The target is a circadian clock protein, possibly one domain of a longer chain; the binder is an antibody Fv, with residues prefixed H: for the heavy chain and L: for the light chain. Numbers run sequentially along each chain shown.

Target sequence: MTAAAMEQDGYNLRLYVAGQTPKSVAALANLKKLCETHLPGRYTIEVIDLMKDPALAQRDQIVAIPTLIRQLPEPLKRIIGDLSNAEKVLVGLDIAPS

Starting binder: VH: QVQLQESGPGLVAPSQSLSITCTVSGFSLSKQVVNWVRQPPGKGLEWLGMISSRGNTAYNSALKSRLSISKDNSKSQVFLKMNSLHTDDTARYYCARVEATQMVYWGQGTTLTVSS VL: DIVLTQSPASLSASVGETVTITCRASGNAGTNLAWYQQKQGKSPQLLVYYVYFLEDGVPSRFSGSGSGTQYSLKINSLQPEDFGSYYCQHTSPDSVTFGGGTKLEIK

Predicted starting complex, target first:
């Protein structure tokens, strides 16, 4: 368990990508920037590459790529796309302005 | 403007203890994770441990019995302590700030020599 | 803990050549694998995160690849500033592991 994974009141985020497609690259870069700006020290990001583990698309009900899932805090939230509109992502993840 | 700077004793005798300080600026330790990494001369990088924003720690399992990491948020300082030093502990010691799981900002490092 | 074995340990190459450095994991490392560059006398710098993604400012001649237990860093058309040491890194919930390093020298 990393020190970052032991943070309470944090956001556990999962980003589903399809290799290095332009949208997947943009989504991860946008997500890191958004989290460092609004959630410093309060997030984890797990990246799941559906080209390497396609069964997870069915298990996790992923119908488009890229998809961002907030696992914690509950309830689960989903955002599809390259995450380029930071305000929409903040609203979709229910993140208060910092 | 994010900066980390290590400082330590430079030279220590075997069997003694090491204390190295990482002084940070441009961010708050209450919101960021810091790692310690060392590098013996001519050799590779070795992770020593980390301290979370909330003060939780994790350590390299091979060194855990000799290591302690702590911090003082109000002084913007992270501390590495290592007991029972050997000459094999001679290395450059770095602190680094993490973004997600990657060490993005590094200090310059400080050299420790363990020698009689 | 996952052990990372880099190969080769050292390598000589000329400017303009393409080189590949490998990192083998003792178990499935997933996507939490990064590459660092360290120029002589300097601190390490992040090059690649989550296997494939380039850190801002890293030239596109660098590329990462791999999955499971086999990962690679490729450097196309080597430039003089690329010589130095390269390290792969894996992060698990309770530890961080570096590969043993690869020293890339000018021929």
């Amino acid at each position: 368990m990393t020190a970052a994974a032991m943070e309470q009141d944090g956001y556990n985020l999962r980003l589903y990508v399809a290799g290095q497609t332009p949208k997947s690259v943009a989504a991860l870069a946008n997500l890191k920037k958004l989290c460092e700006t609004h959630l410093p020290g309060r997030y984890t990001i797990e990246v799941i590459d559906l080209m390497k583990d396609p069964a997870l698309a069915q298990r996790d009900q992923i119908v488009a790529i890229p998809t961002l899932i907030r696992q914690l805090p509950e309830p689960l939230k989903r955002i599809i796309g390259d995450l380029s509109n930071a305000e929409k992502v903040l609203v979709g993840l229910d993140i208060a302005p910092s | 403007q994010v900066q980390l700077q290590e400082s330590g004793p430079g030279l220590v005798a075997p069997s003694q203890s090491l204390s190295i300080t990482c002084t940070v600026s441009g961010f708050s330790l209450s919101k960021q994770v810091v790692n310690w990494v060392r590098q013996p001369p001519g050799k590779g990088l070795e992770w020593l441990g980390m301290i979370s924003s909330r003060g939780n720690t994790a350590y390299n399992s091979a060194l855990k019995s000799r290591l302690s990491i702590s911090k003082d948020n109000s002084k913007s300082q992270v501390f590495l302590k290592m007991n029972s030093l050997h000459t094999d502990d001679t290395a450059r010691y770095y602190c680094a700030r993490v973004e997600a799981t990657q060490m993005v900002y590094w200090g310059q490092g400080t050299t420790l020599t363990v020698s009689s | 803990d996952i052990v990372l074995t880099q190969s080769p340990a050292s390598l000589s190459a000329s400017v303009g050549e393409t080189v590949t450095i490998t990192c083998r994991a003792s178990g499935n490392a997933g996507t939490n694998l990064a590459w660092y560059q360290q120029k002589q006398g300097k601190s390490p710098q992040l090059l690649v995160y989550y296997v494939y993604f380039l850190e801002d400012g890293v030239p596109s001649r660098f590329s990462g690849s791999g999955s499971g237990t086999q990962y690679s860093l490729k450097i196309n058309s080597l430039q003089p500033e690329d010589f130095g040491s390269y390290y792969c890194q894996h992060t698990s919930p309770d530890s961080v592991t570096f590969g043993g390093g690869t020293k890339l020298e000018i021929k």

Structures and outcomes alike are computed, and no experiment stands behind them.

The starting design is the current lead. The first variant carries two substitutions, H:N56D and L:Y52D. H:Asn56 packs against the target's Met6, while L:Tyr52 packs on target Gln20 and hydrogen-bonds to target Asp49. Does H:N56D with L:Y52D hurt the binder's binding?

Prediction: Yes, it hurts binding, and by a large margin; the current lead stays. Neither new residue settles into a placement the model trusts. One likely factor is that L:Asp52 brings a negative charge towards the target's own Asp49, but the pair was tested together, so the blame can't be divided.

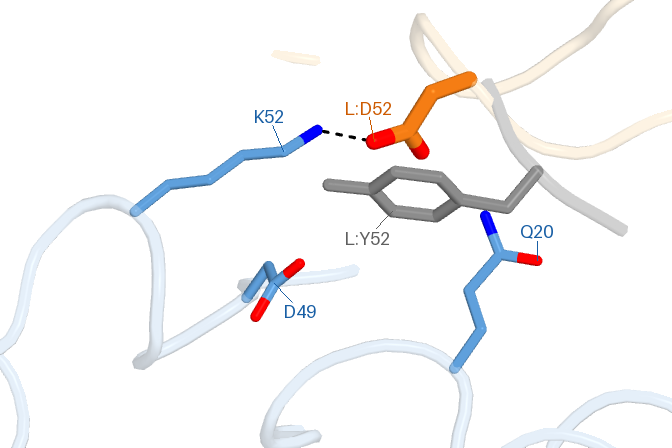
L:Y52D, with the old side chain in gray, the new one in orange and target Gln20, Asp49 and Lys52 in blue. Each close-up shows one of several predicted models, with close polar atoms joined by dashes; the text goes by what most predictions agree on, which may be fewer bonds.

Next comes a single substitution, L:T91S. In the current lead, L:Thr91 makes no steady contact with the target. Will L:T91S let the binder engage the target more strongly?

Prediction: No, about as strongly, so the current lead stays. L:Ser91 makes no steady contact either. Probably little changes because one small polar residue replaces another where there is no contact to lose.

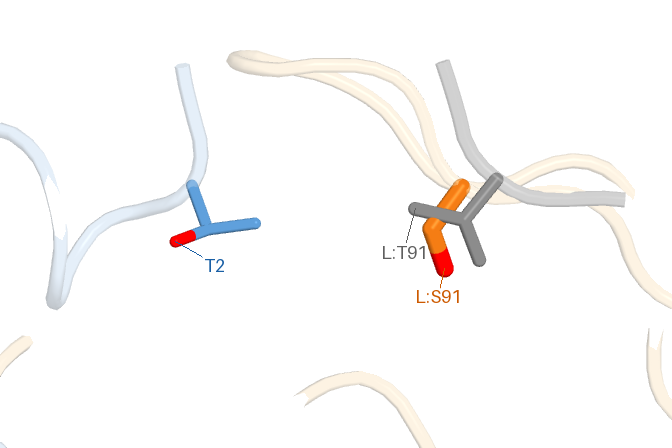
L:T91S, drawn with target Thr2.

H:Glu99 packs on the target's Glu36, even though the two carry like charges. The substitution H:E99N removes the binder's charge there. Relative to the current lead, is the H:E99N variant a tighter or a looser binder of the target?

Prediction: Looser, by a large margin, and the current lead stays. H:Asn99 has no reliable modelled placement. Relieving a like-charge pair might be expected to help, so the contacts don't explain this result.

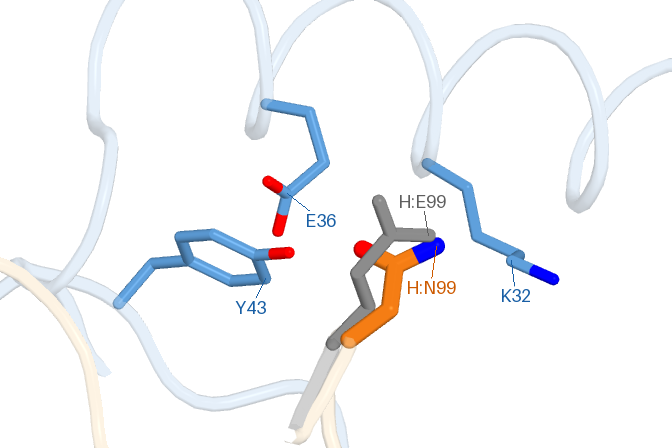
H:E99N, drawn with target Lys32, Glu36 and Tyr43.

Now H:N56R and H:T101Q arrive together. H:Asn56 packs on target Met6; H:Thr101 has no steady contact. Could this pair weaken the interaction with the target?

Prediction: Unlikely; it should strengthen it, and this variant becomes the current lead. The side chain of H:Arg56 hydrogen-bonds to the backbone of target Met6. H:Gln101 packs on target Thr2 and Thr44, and its side chain hydrogen-bonds to the backbone of Ile45. Elsewhere, H:Ser53 gains a hydrogen bond to the backbone of target Gly41, while H:Gln102 loses one to Lys32. Longer polar side chains probably reach partners the shorter ones miss, though neither substitution is isolated.

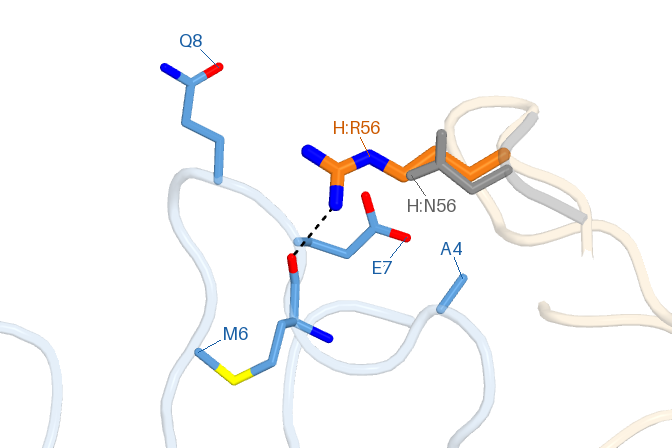
H:N56R, drawn with target Ala4, Met6, Glu7 and Gln8.

The next variant pairs H:R56G with L:Y50H. H:Arg56 holds the Met6 backbone, as just described. L:Tyr50 packs on target Leu28, Ile45 and Val47, and its side chain hydrogen-bonds to the backbone of Ile45. I'm curious, and would appreciate your insight, about whether this pair leaves the target bound more firmly than the current lead does.

Prediction: No, less firmly; the current lead stays. H:Gly56 only grazes Met6, and L:His50 keeps just Val47. L:Ser67 also loses its packing on target Lys52. Smaller side chains probably cover less of the target here, but the two effects can't be separated.

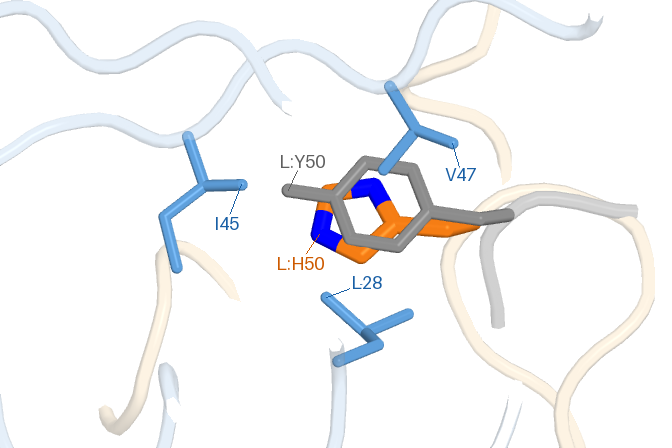
L:Y50H, drawn with target Leu28, Ile45 and Val47.

H:Ala100 packs on target Lys32 and makes a backbone hydrogen bond to Tyr43. L:Tyr52 packs on target Gly19, Gln20 and Asp49 and hydrogen-bonds to Asp49. Comment on whether H:A100G with L:Y52F favours or disfavours binding to the target.

Prediction: It disfavours binding, and the current lead stays. H:Gly100 keeps the Tyr43 bond and adds another to Glu36, but no longer packs on Lys32. L:Phe52 still packs on Gly19 and Gln20, yet loses Asp49. Phenylalanine lacks tyrosine's hydroxyl, which plausibly accounts for the missing hydrogen bond; how much each substitution costs is unknown.

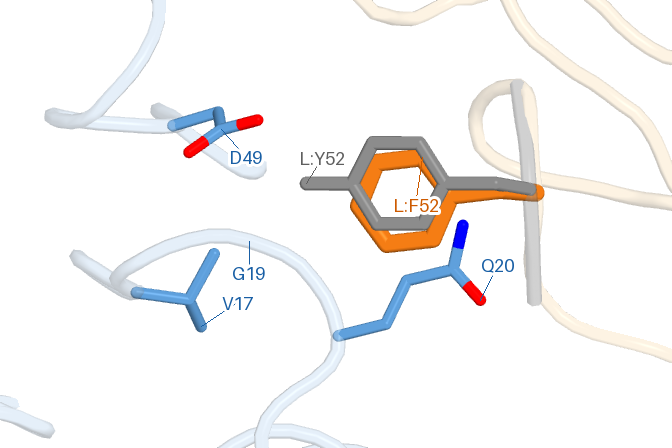
L:Y52F, drawn with target Val17, Gly19, Gln20 and Asp49.

Two heavy-chain residues change next: H:S53K and H:Q101L. The side chain of H:Ser53 hydrogen-bonds to the backbone of target Gly41. H:Gln101 packs on Thr2 and Thr44 and holds the Ile45 backbone. Does this pair hurt the binder's binding?

Prediction: Yes, heavily, so the current lead stays. The model finds no dependable position for either new residue. A leucine side chain can't form the hydrogen bond that glutamine makes to Ile45, which may contribute, but H:S53K could matter just as much.

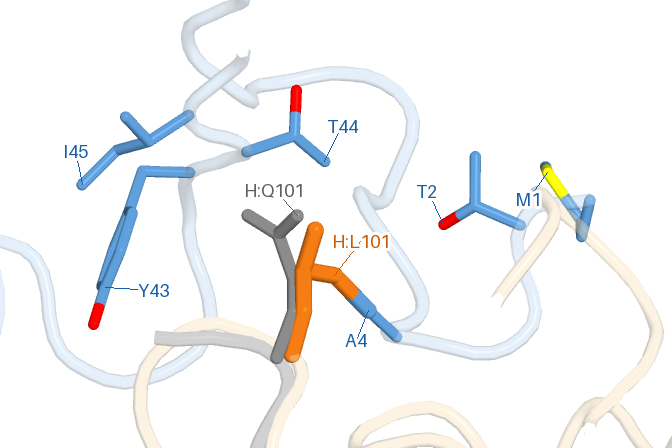
H:Q101L, drawn with target Met1, Thr2, Ala4, Tyr43, Thr44 and Ile45.

H:Arg54 packs on target Glu7 and forms a salt bridge with Asp9. H:Glu99 still sits against Glu36. Will H:R54K with H:E99P let the binder engage the target more strongly?

Prediction: No, far less strongly; the current lead stays. Neither new residue has a trustworthy placement. Lysine keeps arginine's positive charge, so loss of charge at position 54 can't be the reason, and the result can't be assigned to either substitution.

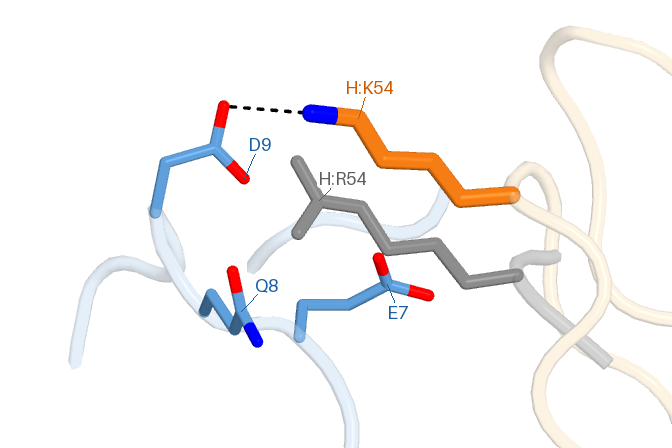
H:R54K, drawn with target Glu7, Gln8 and Asp9.

H:E99N now returns, alone, on a lead that carries H:Arg56 and H:Gln101. H:Glu99 again packs on target Glu36 with like charge nearby. Relative to the current lead, is the H:E99N variant a tighter or a looser binder of the target?

Prediction: Looser, again by a large margin, and the current lead stays. This time H:Asn99 is placed, and it still packs on Glu36. The listed contacts therefore give no reason for so large a loss.

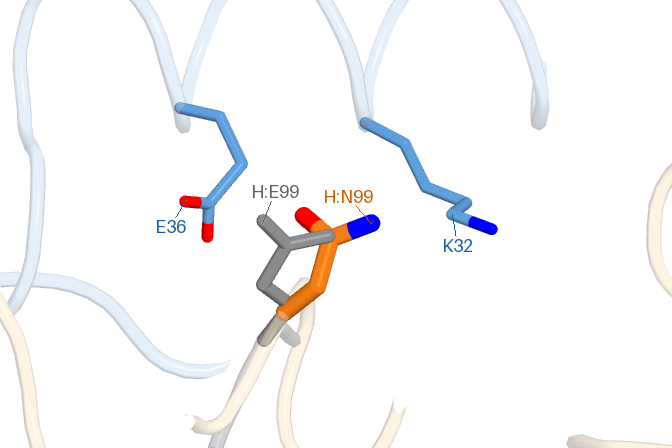
H:E99N on the later lead, drawn with target Lys32 and Glu36.

The next pair is L:Y50R and L:P93L. L:Tyr50 packs on Leu28, Ile45 and Val47 and bonds to the Ile45 backbone; L:Pro93 only brushes Thr2. Could this pair weaken the interaction with the target?

Prediction: Yes, it likely weakens it greatly, so the current lead stays. Neither replacement is placed with confidence. L:Arg50 would bring a positive charge to a nonpolar patch of the target, a plausible cause, though L:P93L isn't ruled out.

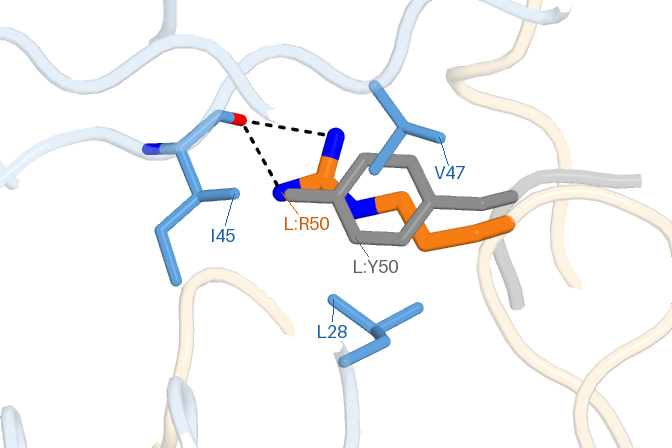
L:Y50R, drawn with target Leu28, Ile45 and Val47.

H:Val98 makes only marginal contact with target Glu36, and L:Pro93 only marginal contact with Thr2. I'm curious, and would appreciate your insight, about whether H:V98D with L:P93E leaves the target bound more firmly than the current lead does.

Prediction: No, just as firmly; the current lead stays. H:Asp98 lightly touches Met1 instead, and L:Glu93 makes a backbone hydrogen bond to Thr2. Both old residues had little contact to lose, which probably explains the small effect.

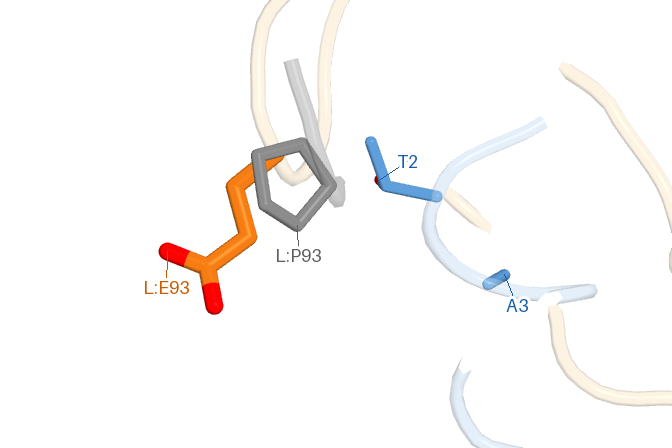
L:P93E, drawn with target Thr2 and Ala3.

L:T91S is tried again, now on a lead where L:Thr91 lightly touches target Thr2. Comment on whether L:T91S favours or disfavours binding to the target.

Prediction: It disfavours binding, and the current lead stays. L:Ser91 has no steady contact. Serine is smaller by one methyl group, which may cost that light touch. The same substitution looked neutral on the starting design, so its predicted effect depends on the surrounding binder.

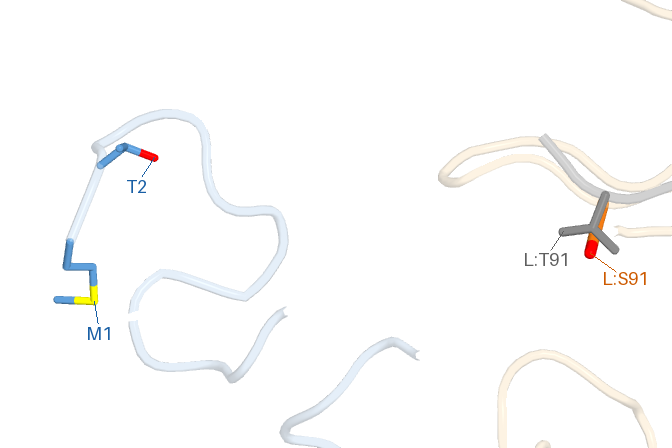
L:T91S on the later lead, drawn with target Met1 and Thr2.

H:Lys31 packs on target Pro40 and shares a backbone-to-backbone hydrogen bond with Gly41; H:Arg56 holds the Met6 backbone. Does H:K31R with H:R56S hurt the binder's binding?

Prediction: No, binding is essentially unchanged, so the current lead stays. H:Arg31 keeps both contacts and adds a hydrogen bond to target Ser98. H:Ser56 exchanges Met6 for a hydrogen bond to Glu7. Polar contacts are probably being replaced by similar ones.

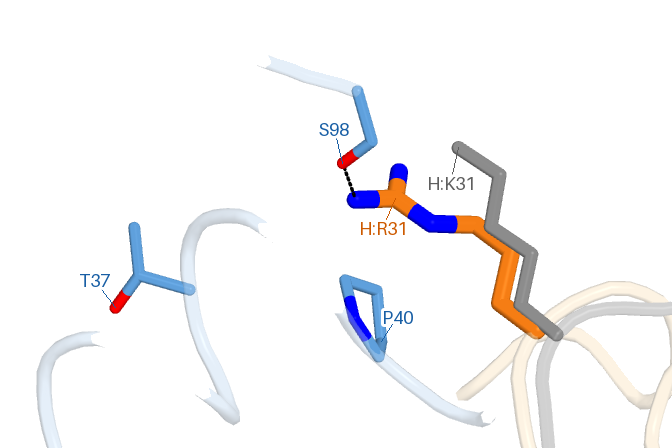
H:K31R, drawn with target Thr37, Pro40 and Ser98.

A single substitution follows, L:Y50P, at the position where tyrosine packs on Leu28, Ile45 and Val47 and bonds to the Ile45 backbone. Will L:Y50P let the binder engage the target more strongly?

Prediction: Yes, more strongly, and this variant becomes the current lead. Yet L:Pro50 packs only on Val47. Also gone are the H:Ser53 bond to Gly41, the salt bridge from H:Arg97 to Glu36, and the packing of L:Tyr49 on Leu28. The contacts don't explain the gain.

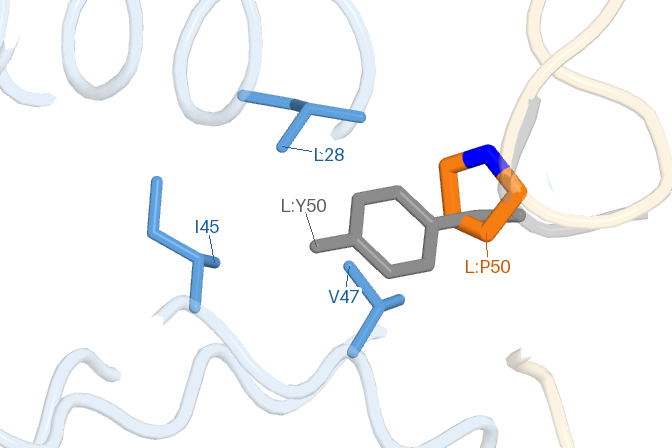
L:Y50P, drawn with target Leu28, Ile45 and Val47.

H:V33Y and L:N32R come next. H:Val33 packs on target Ala3, and L:Asn32 slightly touches Met1. Relative to the current lead, is this variant a tighter or a looser binder of the target?

Prediction: Tighter, and it becomes the current lead. H:Tyr33 packs on Met1 and Gly41, H:Met50 shifts from Ala3 to Met1, and the H:Arg97 salt bridge with Glu36 returns. L:Arg32 has no steady contact. The larger aromatic ring probably offers more surface for packing, but L:N32R may also contribute.

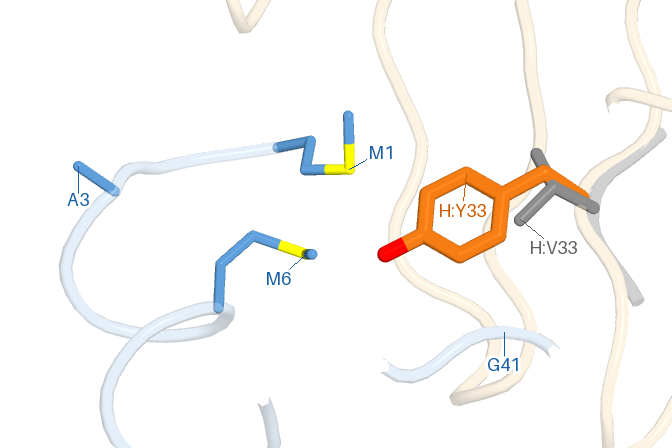
H:V33Y, drawn with target Met1, Ala3, Met6 and Gly41.

L:Thr31 packs on target Val47, and its side chain hydrogen-bonds to that residue's backbone. L:Pro93 barely meets Met1. Could L:T31V with L:P93F weaken the interaction with the target?

Prediction: Yes, it likely weakens it severely; the current lead stays. L:Val31 only skims Val47, L:Phe93 lightly touches Ala3 and Ala4, and H:Met50 loses Met1. Valine has no hydroxyl to keep the hydrogen bond, a likely part of the loss, though the pair isn't separated.

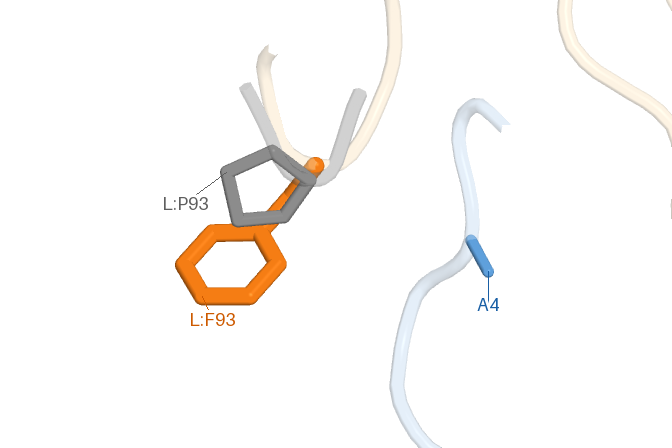
L:P93F, drawn with target Ala4.

The next pair is H:R56Y and L:F53E. H:Arg56 no longer has a steady contact in this lead, while L:Phe53 packs on target Val17, Val25 and Leu28. I'm curious, and would appreciate your insight, about whether this pair leaves the target bound more firmly than the current lead does.

Prediction: No, much less firmly, so the current lead stays. Neither new residue is reliably placed. L:Glu53 would put a negative charge against a nonpolar patch, a likely problem, but H:R56Y isn't cleared.

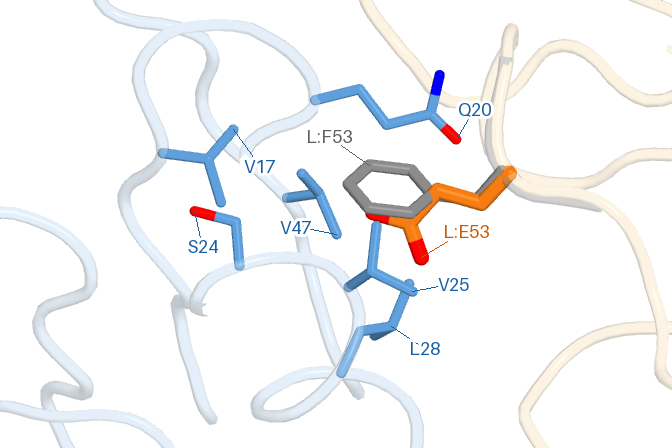
L:F53E, laid onto the earlier design's pose, with target Val17, Gln20, Ser24, Val25, Leu28 and Val47.

The overall best is therefore the variant that added H:V33Y and L:N32R, which also carries H:N56R, H:T101Q and L:Y50P. It is predicted to bind far better than the starting design.

Final binder: VH: QVQLQESGPGLVAPSQSLSITCTVSGFSLSKQYVNWVRQPPGKGLEWLGMISSRGRTAYNSALKSRLSISKDNSKSQVFLKMNSLHTDDTARYYCARVEAQQMVYWGQGTTLTVSS VL: DIVLTQSPASLSASVGETVTITCRASGNAGTRLAWYQQKQGKSPQLLVYPVYFLEDGVPSRFSGSGSGTQYSLKINSLQPEDFGSYYCQHTSPDSVTFGGGTKLEIK

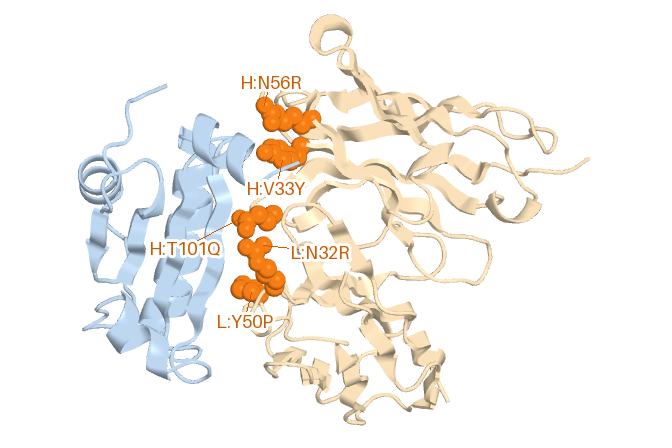
The whole final complex, target in pale blue and binder in pale orange, with side chains that differ from the start as orange spheres.

What does this target want from a binder? On the light chain, the predictions favor a nonpolar side chain at L:53 against Val17, Val25 and Leu28, and proline at L:50 beside Val47. Histidine and arginine at L:50 fared worse, though only in pairs. Hydroxyls seem useful at L:31, for the Val47 backbone, and at L:52, for Asp49; the variants lacking them also carried other changes.

On the heavy chain, the predictions favor tyrosine at H:33 for Met1 and Gly41, and glutamine at H:101 for the Ile45 backbone, both with support only from pairs. Arginine suits H:54, opposite Asp9, and H:97, opposite Glu36, though H:97 was never varied. Keep glutamate at H:99: asparagine alone was predicted far worse twice, for reasons the contacts don't show.

Position H:56 looks more forgiving, since serine was tolerated beside H:K31R, and L:93 accepted glutamate beside H:V98D. What the predictions advise against is charge on the nonpolar patch, an added negative charge near Asp49, and the loss of side chains that hold the target's backbone, with L:Y50P as the clear exception.